# Binding a helical face of a DUF3791 protein

How does a small protein grip a surface that is both greasy and charged? The helices at this site on a DUF3791 domain-containing protein from Eubacteriales set isoleucines and aromatic rings among glutamates and arginines. A partner must cover the nonpolar side chains while accommodating their polar neighbours.

Target: MINEIIFMEIRLLGEFCQKYRMSRAAANDLFSKHKIWQYIESCYDTFHINGDEHNLEDISNVLKTKGAI

Starting binder, 83 residues: GKVLEAPVDYPVESKKGIPFEPVSIKLADSSDPNKIKLIFVFRTKKGKIIEAPEIAPKSNKEKIRAMVAKPPDSVIDAVEAAQ

The predicted pose of the binder on its target:
């Protein structure tokens, strides 16, 4: 059985890369540096109900607050 | 089982570390319930679809993310050999 959290994380990473025209390596480094993986996991109950567009905007806003994008 | 496919619409990174066009990455169940199968899907210059499987522990999300971020050399070698 596939872990639903990692499944959602990988999907969101790919979509983030498409939106910001970023390599998966650079995006993984960015997410790791700014604890975005931990953020997604702590918000999983909300994220798995919401659409990907909403979740990407949420992640983007966190990164903007940190000055990372 | 379930399959995640993450298409590559714009290669943000050049093909320097990936010799073929990446198409998607599939996550699938493994025969080992503690492991997950990652299937790296590539397209050759002639349009042939190549699938290169790898196995990772389900519990090691950091490793899974790293493999997704940059396919292991064994994947690159398998895709090059299938050219």
């Amino acid at each position: 059985m596939i872990n639903e959290i990692i499944f959602m994380e990988i999907r969101l990473l790919g979509e983030f890369c498409q939106k910001y025209r970023m390599s998966r390596a650079a995006a993984n480094d960015l997410f790791s540096k700014h604890k975005i993986w931990q953020y997604i996991e702590s918000c999983y109950d909300t994220f798995h109900i919401n659409g990907d567009e909403h979740n990407l905007e949420d992640i983007s806003n966190v990164l903007k607050t940190k000055g990372a994008i | 089982g379930k399959v995640l496919e993450a298409p590559v619409d714009y290669p943000v990174e050049s093909k320097k570390g990936i010799p073929f066009e990446p198409v998607s990455i599939k996550l699938a169940d493994s025969s080992d319930p503690n492991k997950i199968k990652l299937i790296f899907v590539f397209r050759t210059k002639k349009g042939k679809i190549i699938e290169a499987p790898e196995i990772a522990p389900k519990s090691n999300k950091e490793k899974i993310r790293a493999m997704v971020a940059k396919p292991p050399d064994s994947v690159i070698d398998a895709v090059e050999a299938a050219q």

All structures and binding outcomes here are computed, not measured. Each mutant changes the template, the best binder so far, and is compared with it.

## The binder's helix and the loop before it

Q: Is K58G a weaker or stronger partner for the target?

A: Much weaker, the model predicts. The binder's loop residue K58 hydrogen-bonds to the backbone of target M1. Glycine removes that side chain and may loosen the loop; the mutant finds no reliable placement.

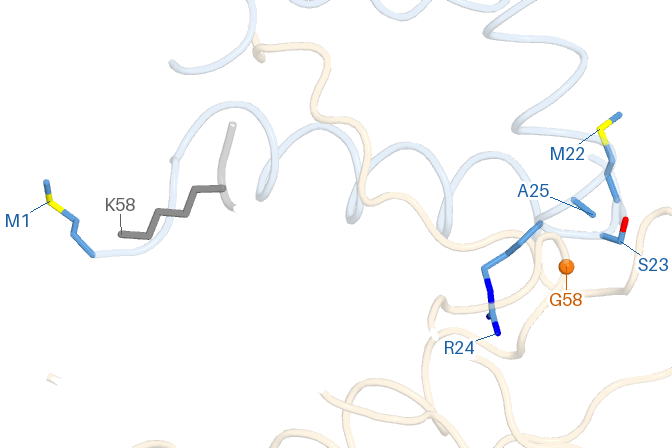
K58G on the template's pose near target M1, with old side chains gray, new ones orange and target residues blue. Dashes in these pictures mark polar contacts in a single prediction; only those that persist from model to model count as bonds in the text.

Q: How does V68N/A69Y rate?

A: Very harmful to predicted binding. In the binder's helix, V68 rests against target I10 and R24, and A69 against target R24 and N28. Added polarity or bulk could spoil this fit, but the mutant's placement is too uncertain to tell.

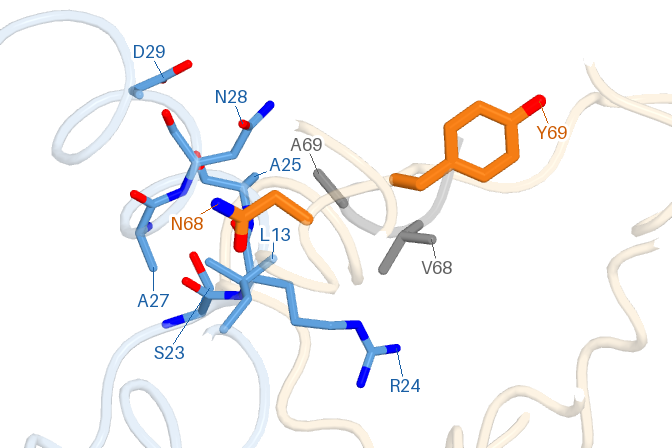
V68N/A69Y laid onto the template's pose, near target L13, R24 and N28.

Q: Does R65H/K70N hurt binding?

A: No, it is predicted to help, and becomes the template. Binder R65 forms salt bridges with target E9 and E41 and lies against target W37. The shorter histidine keeps W37 and hydrogen-bonds to E9, while binder K61 takes up E41. Loop position 70 makes no lasting contact either way, so histidine is the likelier, though unproven, contributor.

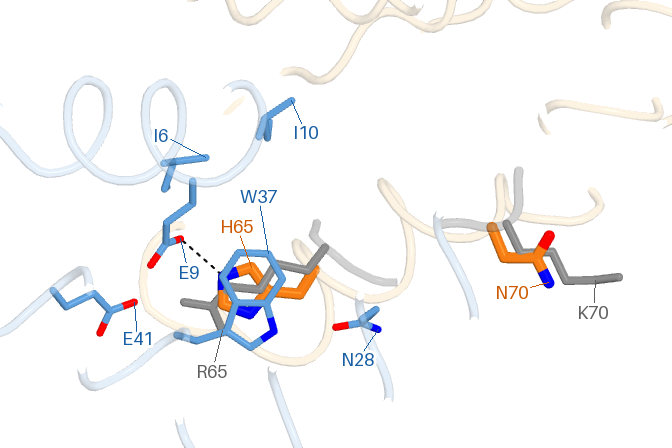
R65H/K70N with target E9, W37 and E41.

## Where strands and helix meet the target

Q: Does K2E/V8L/A69L strengthen the binder's hold?

A: No, predicted binding falls sharply. Binder position 2 now puts a negative charge near target E4, and position 8 loses target R24. Binder L69 keeps R24 but trades target N28 for A25. Repulsion and poorer fit plausibly outweigh new salt bridges elsewhere.

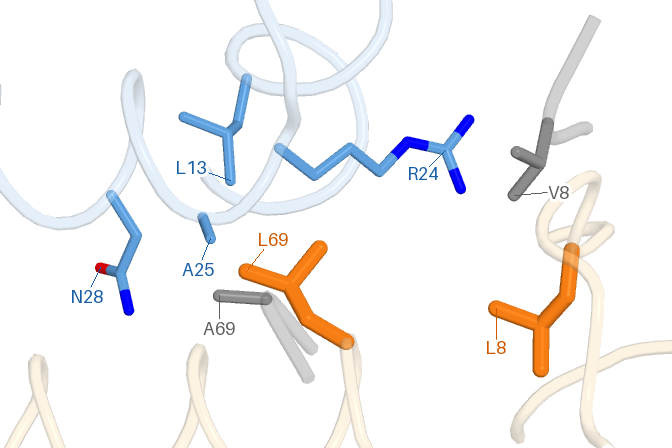
V8L and A69L near target R24, A25 and N28.

Q: Is E13T/A28V/K61M a weaker or stronger partner?

A: Stronger in the model, and all three changes carry forward. Binder M61 gives up lysine's salt bridge to target E41 and grazes target I2, I6, E9 and E41. On the binder's strands, V28 brushes target N3, while position 13 stays out of contact. An uncharged chain may suit the isoleucines, but no change is isolated.

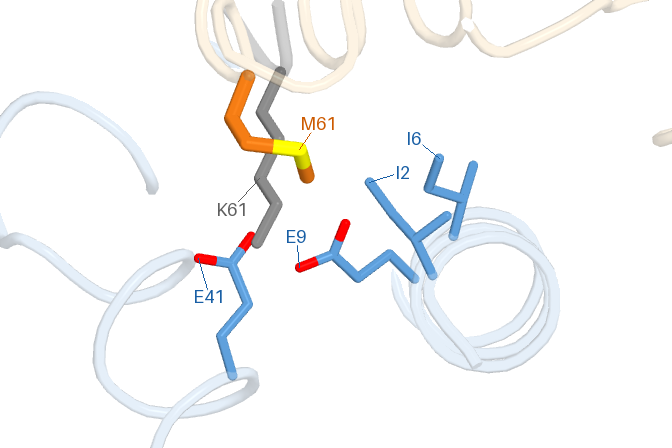
K61M among target I2, I6, E9 and E41.

Q: How does K58P rate?

A: Very harmful, by prediction. In this template binder K58 leans on target I2. Proline loses that contact, and the binder's helix loses hydrogen bonds to target E41 and R24. Together with the glycine result, this suggests the loop needs a long side chain or lysine's backbone preferences.

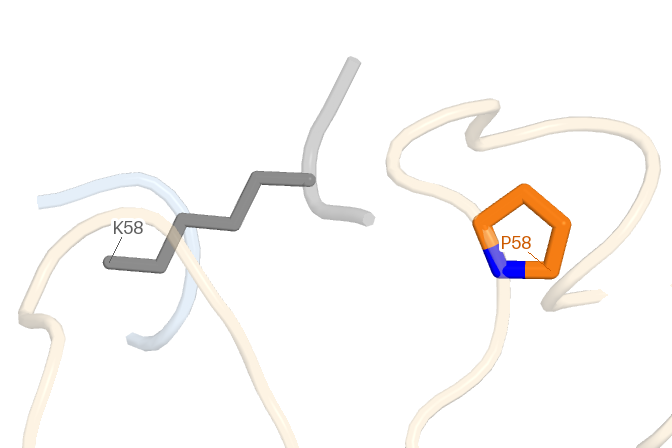
K58P, with the old binder laid onto the new pose and no target residue close enough to draw.

Q: Does L27F hurt binding?

A: Yes, severely in the prediction. L27, on the binder's third strand, nestles against target N3, I6 and F7. Phenylalanine keeps only N3, and binder I25 loses target I10. Both side chains are nonpolar, so the ring's size and shape are the probable trouble.

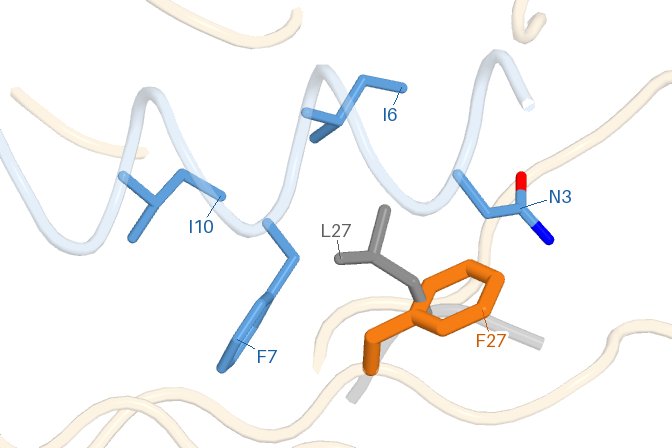
L27F with target N3, I6, F7 and I10.

Q: Does V28K/M61K strengthen the hold?

A: No, modelled binding gets far weaker. Binder K61 regains its salt bridge with target E41, but binder H65 loses its hydrogen bond there. Binder position 28 leaves target N3, and binder I36 leaves target I2. The restored charge pair apparently cannot cover these losses.

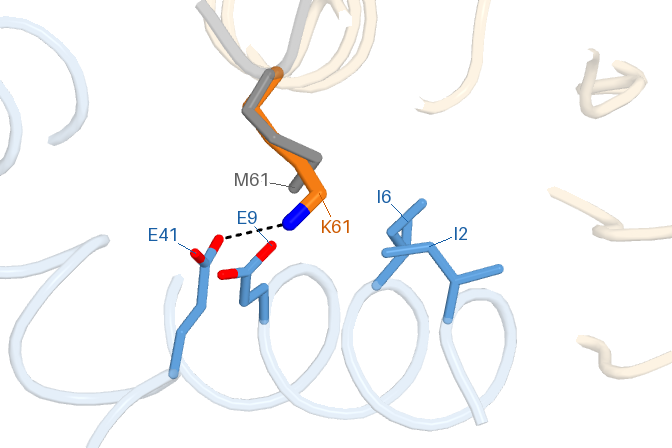
M61K near target I2, I6, E9 and E41.

## The binder's sheet and its neighbours

Q: Is K2E's neighbour in chemistry space, the combination K2R/E5D/I25V, a weaker or stronger partner?

A: Far weaker, the calculation suggests. Binder R2 loses lysine's salt bridge with target E4, and the shorter V25 no longer reaches target I10. Binder position 5 skims target F7 as before. Even conservative changes can break contacts that depend on reach.

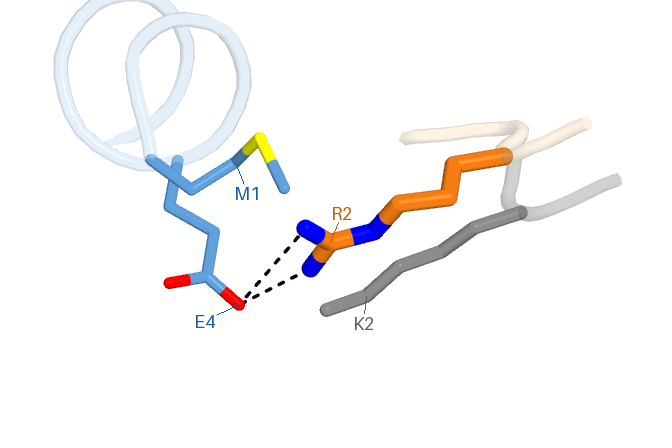
K2R near target M1 and E4.

Q: How does P22L rate?

A: Highly beneficial to predicted binding, and it becomes the template. Neither residue at this third-strand position steadily touches the target, though binder V8 regains target R24. The contacts hardly explain so large a gain. Leucine restores a backbone NH and may let the strand settle better.

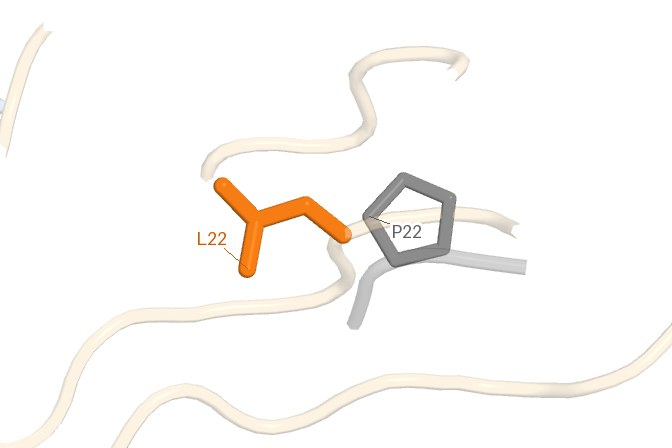
P22L, with no target residue close enough to draw.

Q: Does L4R/K58R/I64M hurt binding?

A: Yes, it is predicted to hurt. On the binder's first strand, R4 gains a salt bridge with target E4 and keeps target F7, but drops target N3. Binder R58 and M64 retain target I2 and I6, respectively. Binder V28 loses its backbone hydrogen bond to N3, which may contribute.

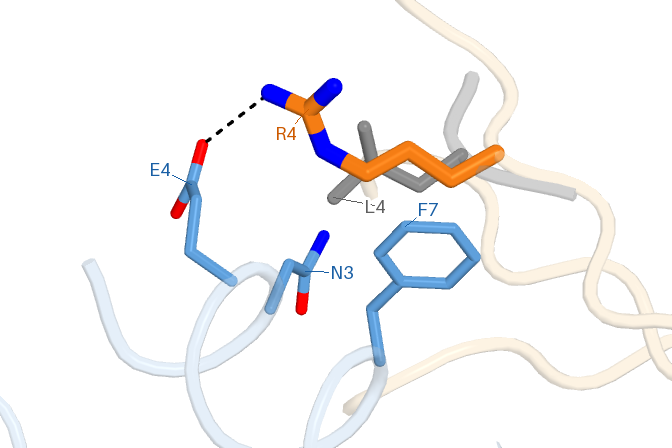
L4R with target N3, E4 and F7.

## Around the target's isoleucines and R24

Q: Does I64V strengthen the hold?

A: No, predicted binding stays roughly level, and the template keeps I64. Both side chains reach from the binder's helix to target I6. Binder M61 settles against target I2 and I6, perhaps compensating for the smaller valine.

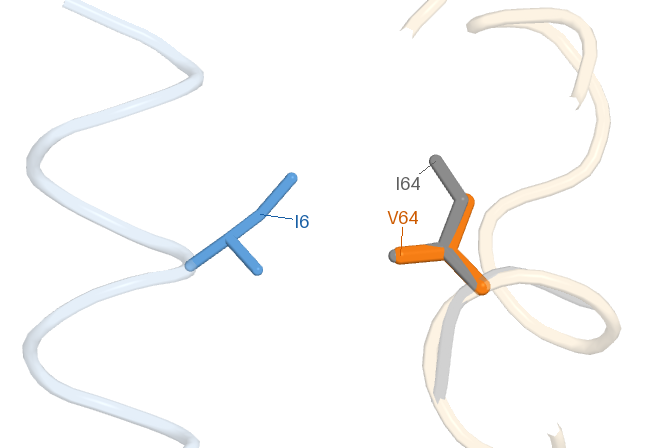
I64V beside target I6.

Q: Is Y10D a weaker or stronger partner?

A: Neither, in the model, so Y10 stays. This tyrosine on the binder's second strand lies against target R24 and hydrogen-bonds to its backbone. Aspartate loses the bond but keeps the contact; its negative charge near arginine may offset the loss.

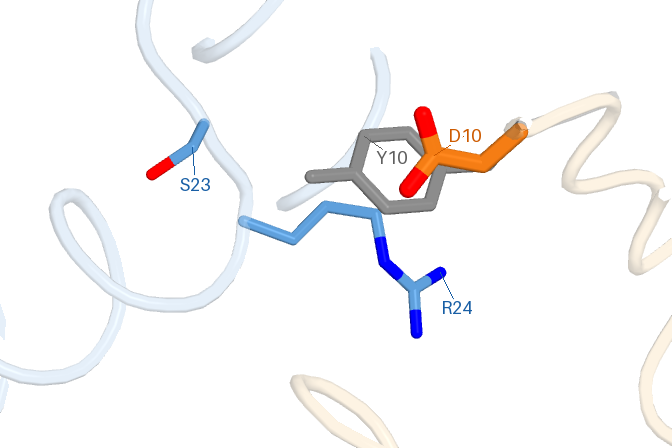
Y10D beside target S23 and R24.

Q: How does V28A/M61K/H65R rate?

A: Very harmful, computationally. Binder K61 forms a salt bridge with target E41, and R65 with target E9 and E41. However, binder position 28 loses target N3, L4 loses target N3 and E4, and A6 loses target I10. The long charged chains may secure the helix at the sheet's expense.

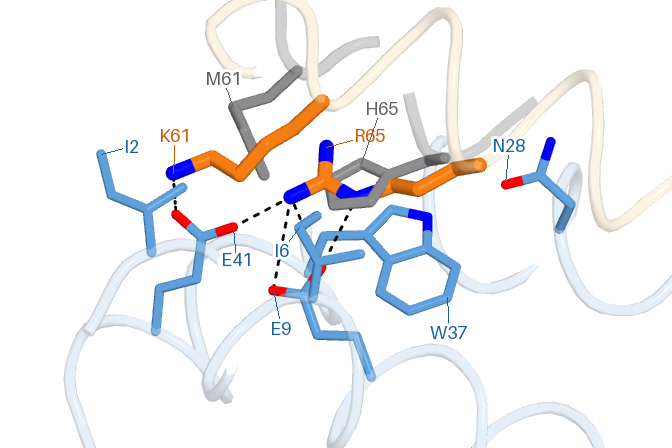
H65R and M61K with target E9, W37 and E41.

Q: Does A6T/I36Q hurt binding?

A: Yes, modelled binding declines. Binder T6 touches target F7 and I10, as alanine does. On the fourth strand, binder Q36 keeps target I6 but loses I2, and V28's backbone bond to target N3 disappears. Both changes bring polar groups to greasy surfaces, a plausible cost.

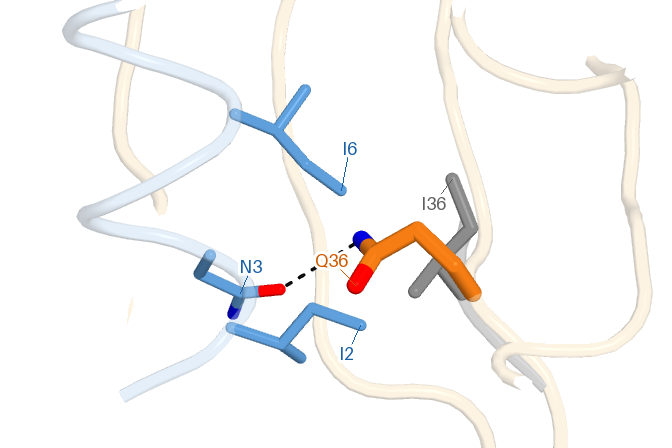
I36Q near target I2, N3 and I6.

Q: Does V28I/V68L/A69G strengthen the hold?

A: No, binding is predicted to weaken. Binder L68 adds contacts with target I6 and W37, but G69 only grazes target R24 and N28, losing alanine's backbone bond to R24. Binder I28 loses the backbone bond to target N3. Glycine may also destabilize the helix.

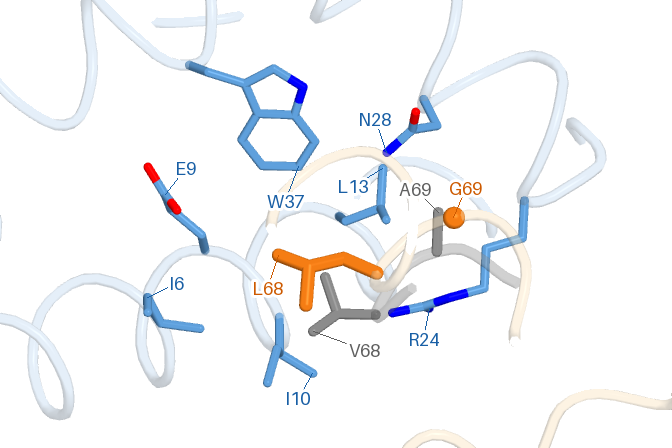
V68L and A69G near target I10, R24, N28 and W37.

Q: Is A6I/V28T a weaker or stronger partner?

A: Weaker, by prediction. The binder's new isoleucine keeps target F7 and I10 and reaches R11. Yet binder T28 loses the backbone bond to target N3, and binder I36 leaves target I2 and I6. The sheet seems to shift, though either change could be responsible.

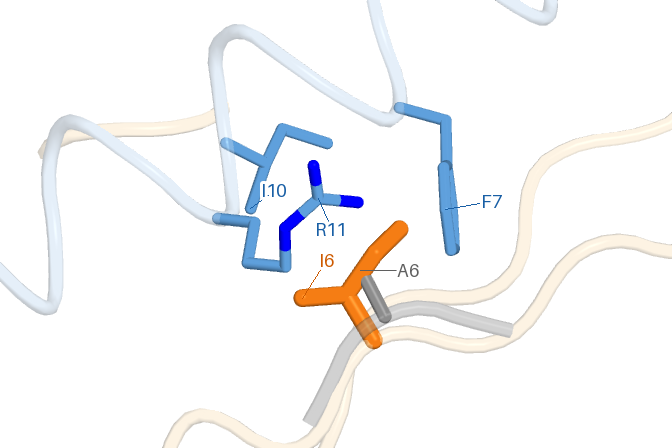
A6I with target F7, I10 and R11.

Q: How does T13E/K46N/H65R rate?

A: Very harmful to predicted binding. Binder positions 13 and 46 have no lasting contact before or after. Binder R65 replaces histidine's hydrogen bonds to target E9 and E41 with salt bridges, while V28's backbone bond to target N3 and I36's contacts with target I2 and I6 vanish. Again arginine accompanies a poorer fit along the sheet.

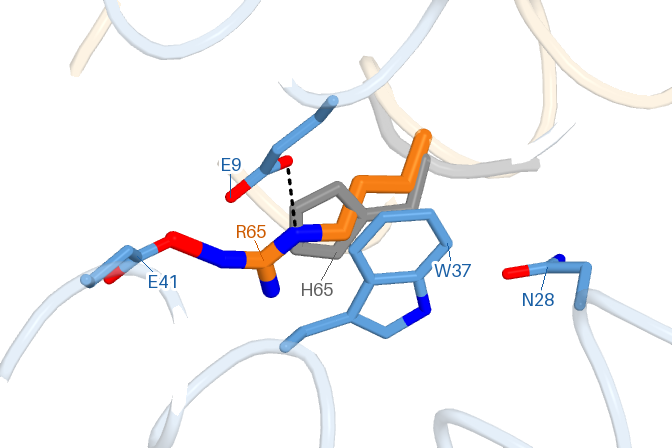
H65R with target E9, N28, W37 and E41.

## The whole interface

The best design is the P22L mutant, which also carries E13T/A28V/K61M/R65H/K70N. Its predicted binding is far better than the starting binder's, and its interface is modelled with confidence.

Final binder: GKVLEAPVDYPVTSKKGIPFELVSIKLVDSSDPNKIKLIFVFRTKKGKIIEAPEIAPKSNMEKIHAMVANPPDSVIDAVEAAQ

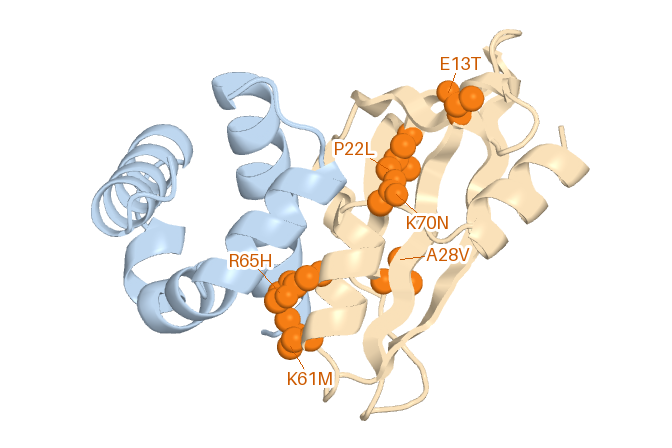
The final complex, target pale blue and binder pale orange, with side chains that differ from the start as orange spheres.

The predictions favor closely fitted nonpolar side chains over target I2, I6, F7 and I10. The binder supplies L4, A6, I25, L27, I36, I64 and V68, with the long chain of K58 against target I2. Around them, binder K2 pairs with target E4, V28's backbone bonds to target N3, and H65 meets target E9, E41 and W37. Binder V8, Y10, V68 and the small A69 gather around target R24. Leucine is strongly favored over proline at binder position 22, despite making no steady contact.

The clearest things to avoid are glycine or proline at binder position 58 and phenylalanine at 27. Valine at 64 and aspartate at 10 appear tolerated. Evidence from combined changes also argues against an acid at 2, polar residues on the greasy patch, bulk at 69, and a return to K61 or R65. On this target, the predictions repeatedly prefer a well-seated sheet to an extra salt bridge.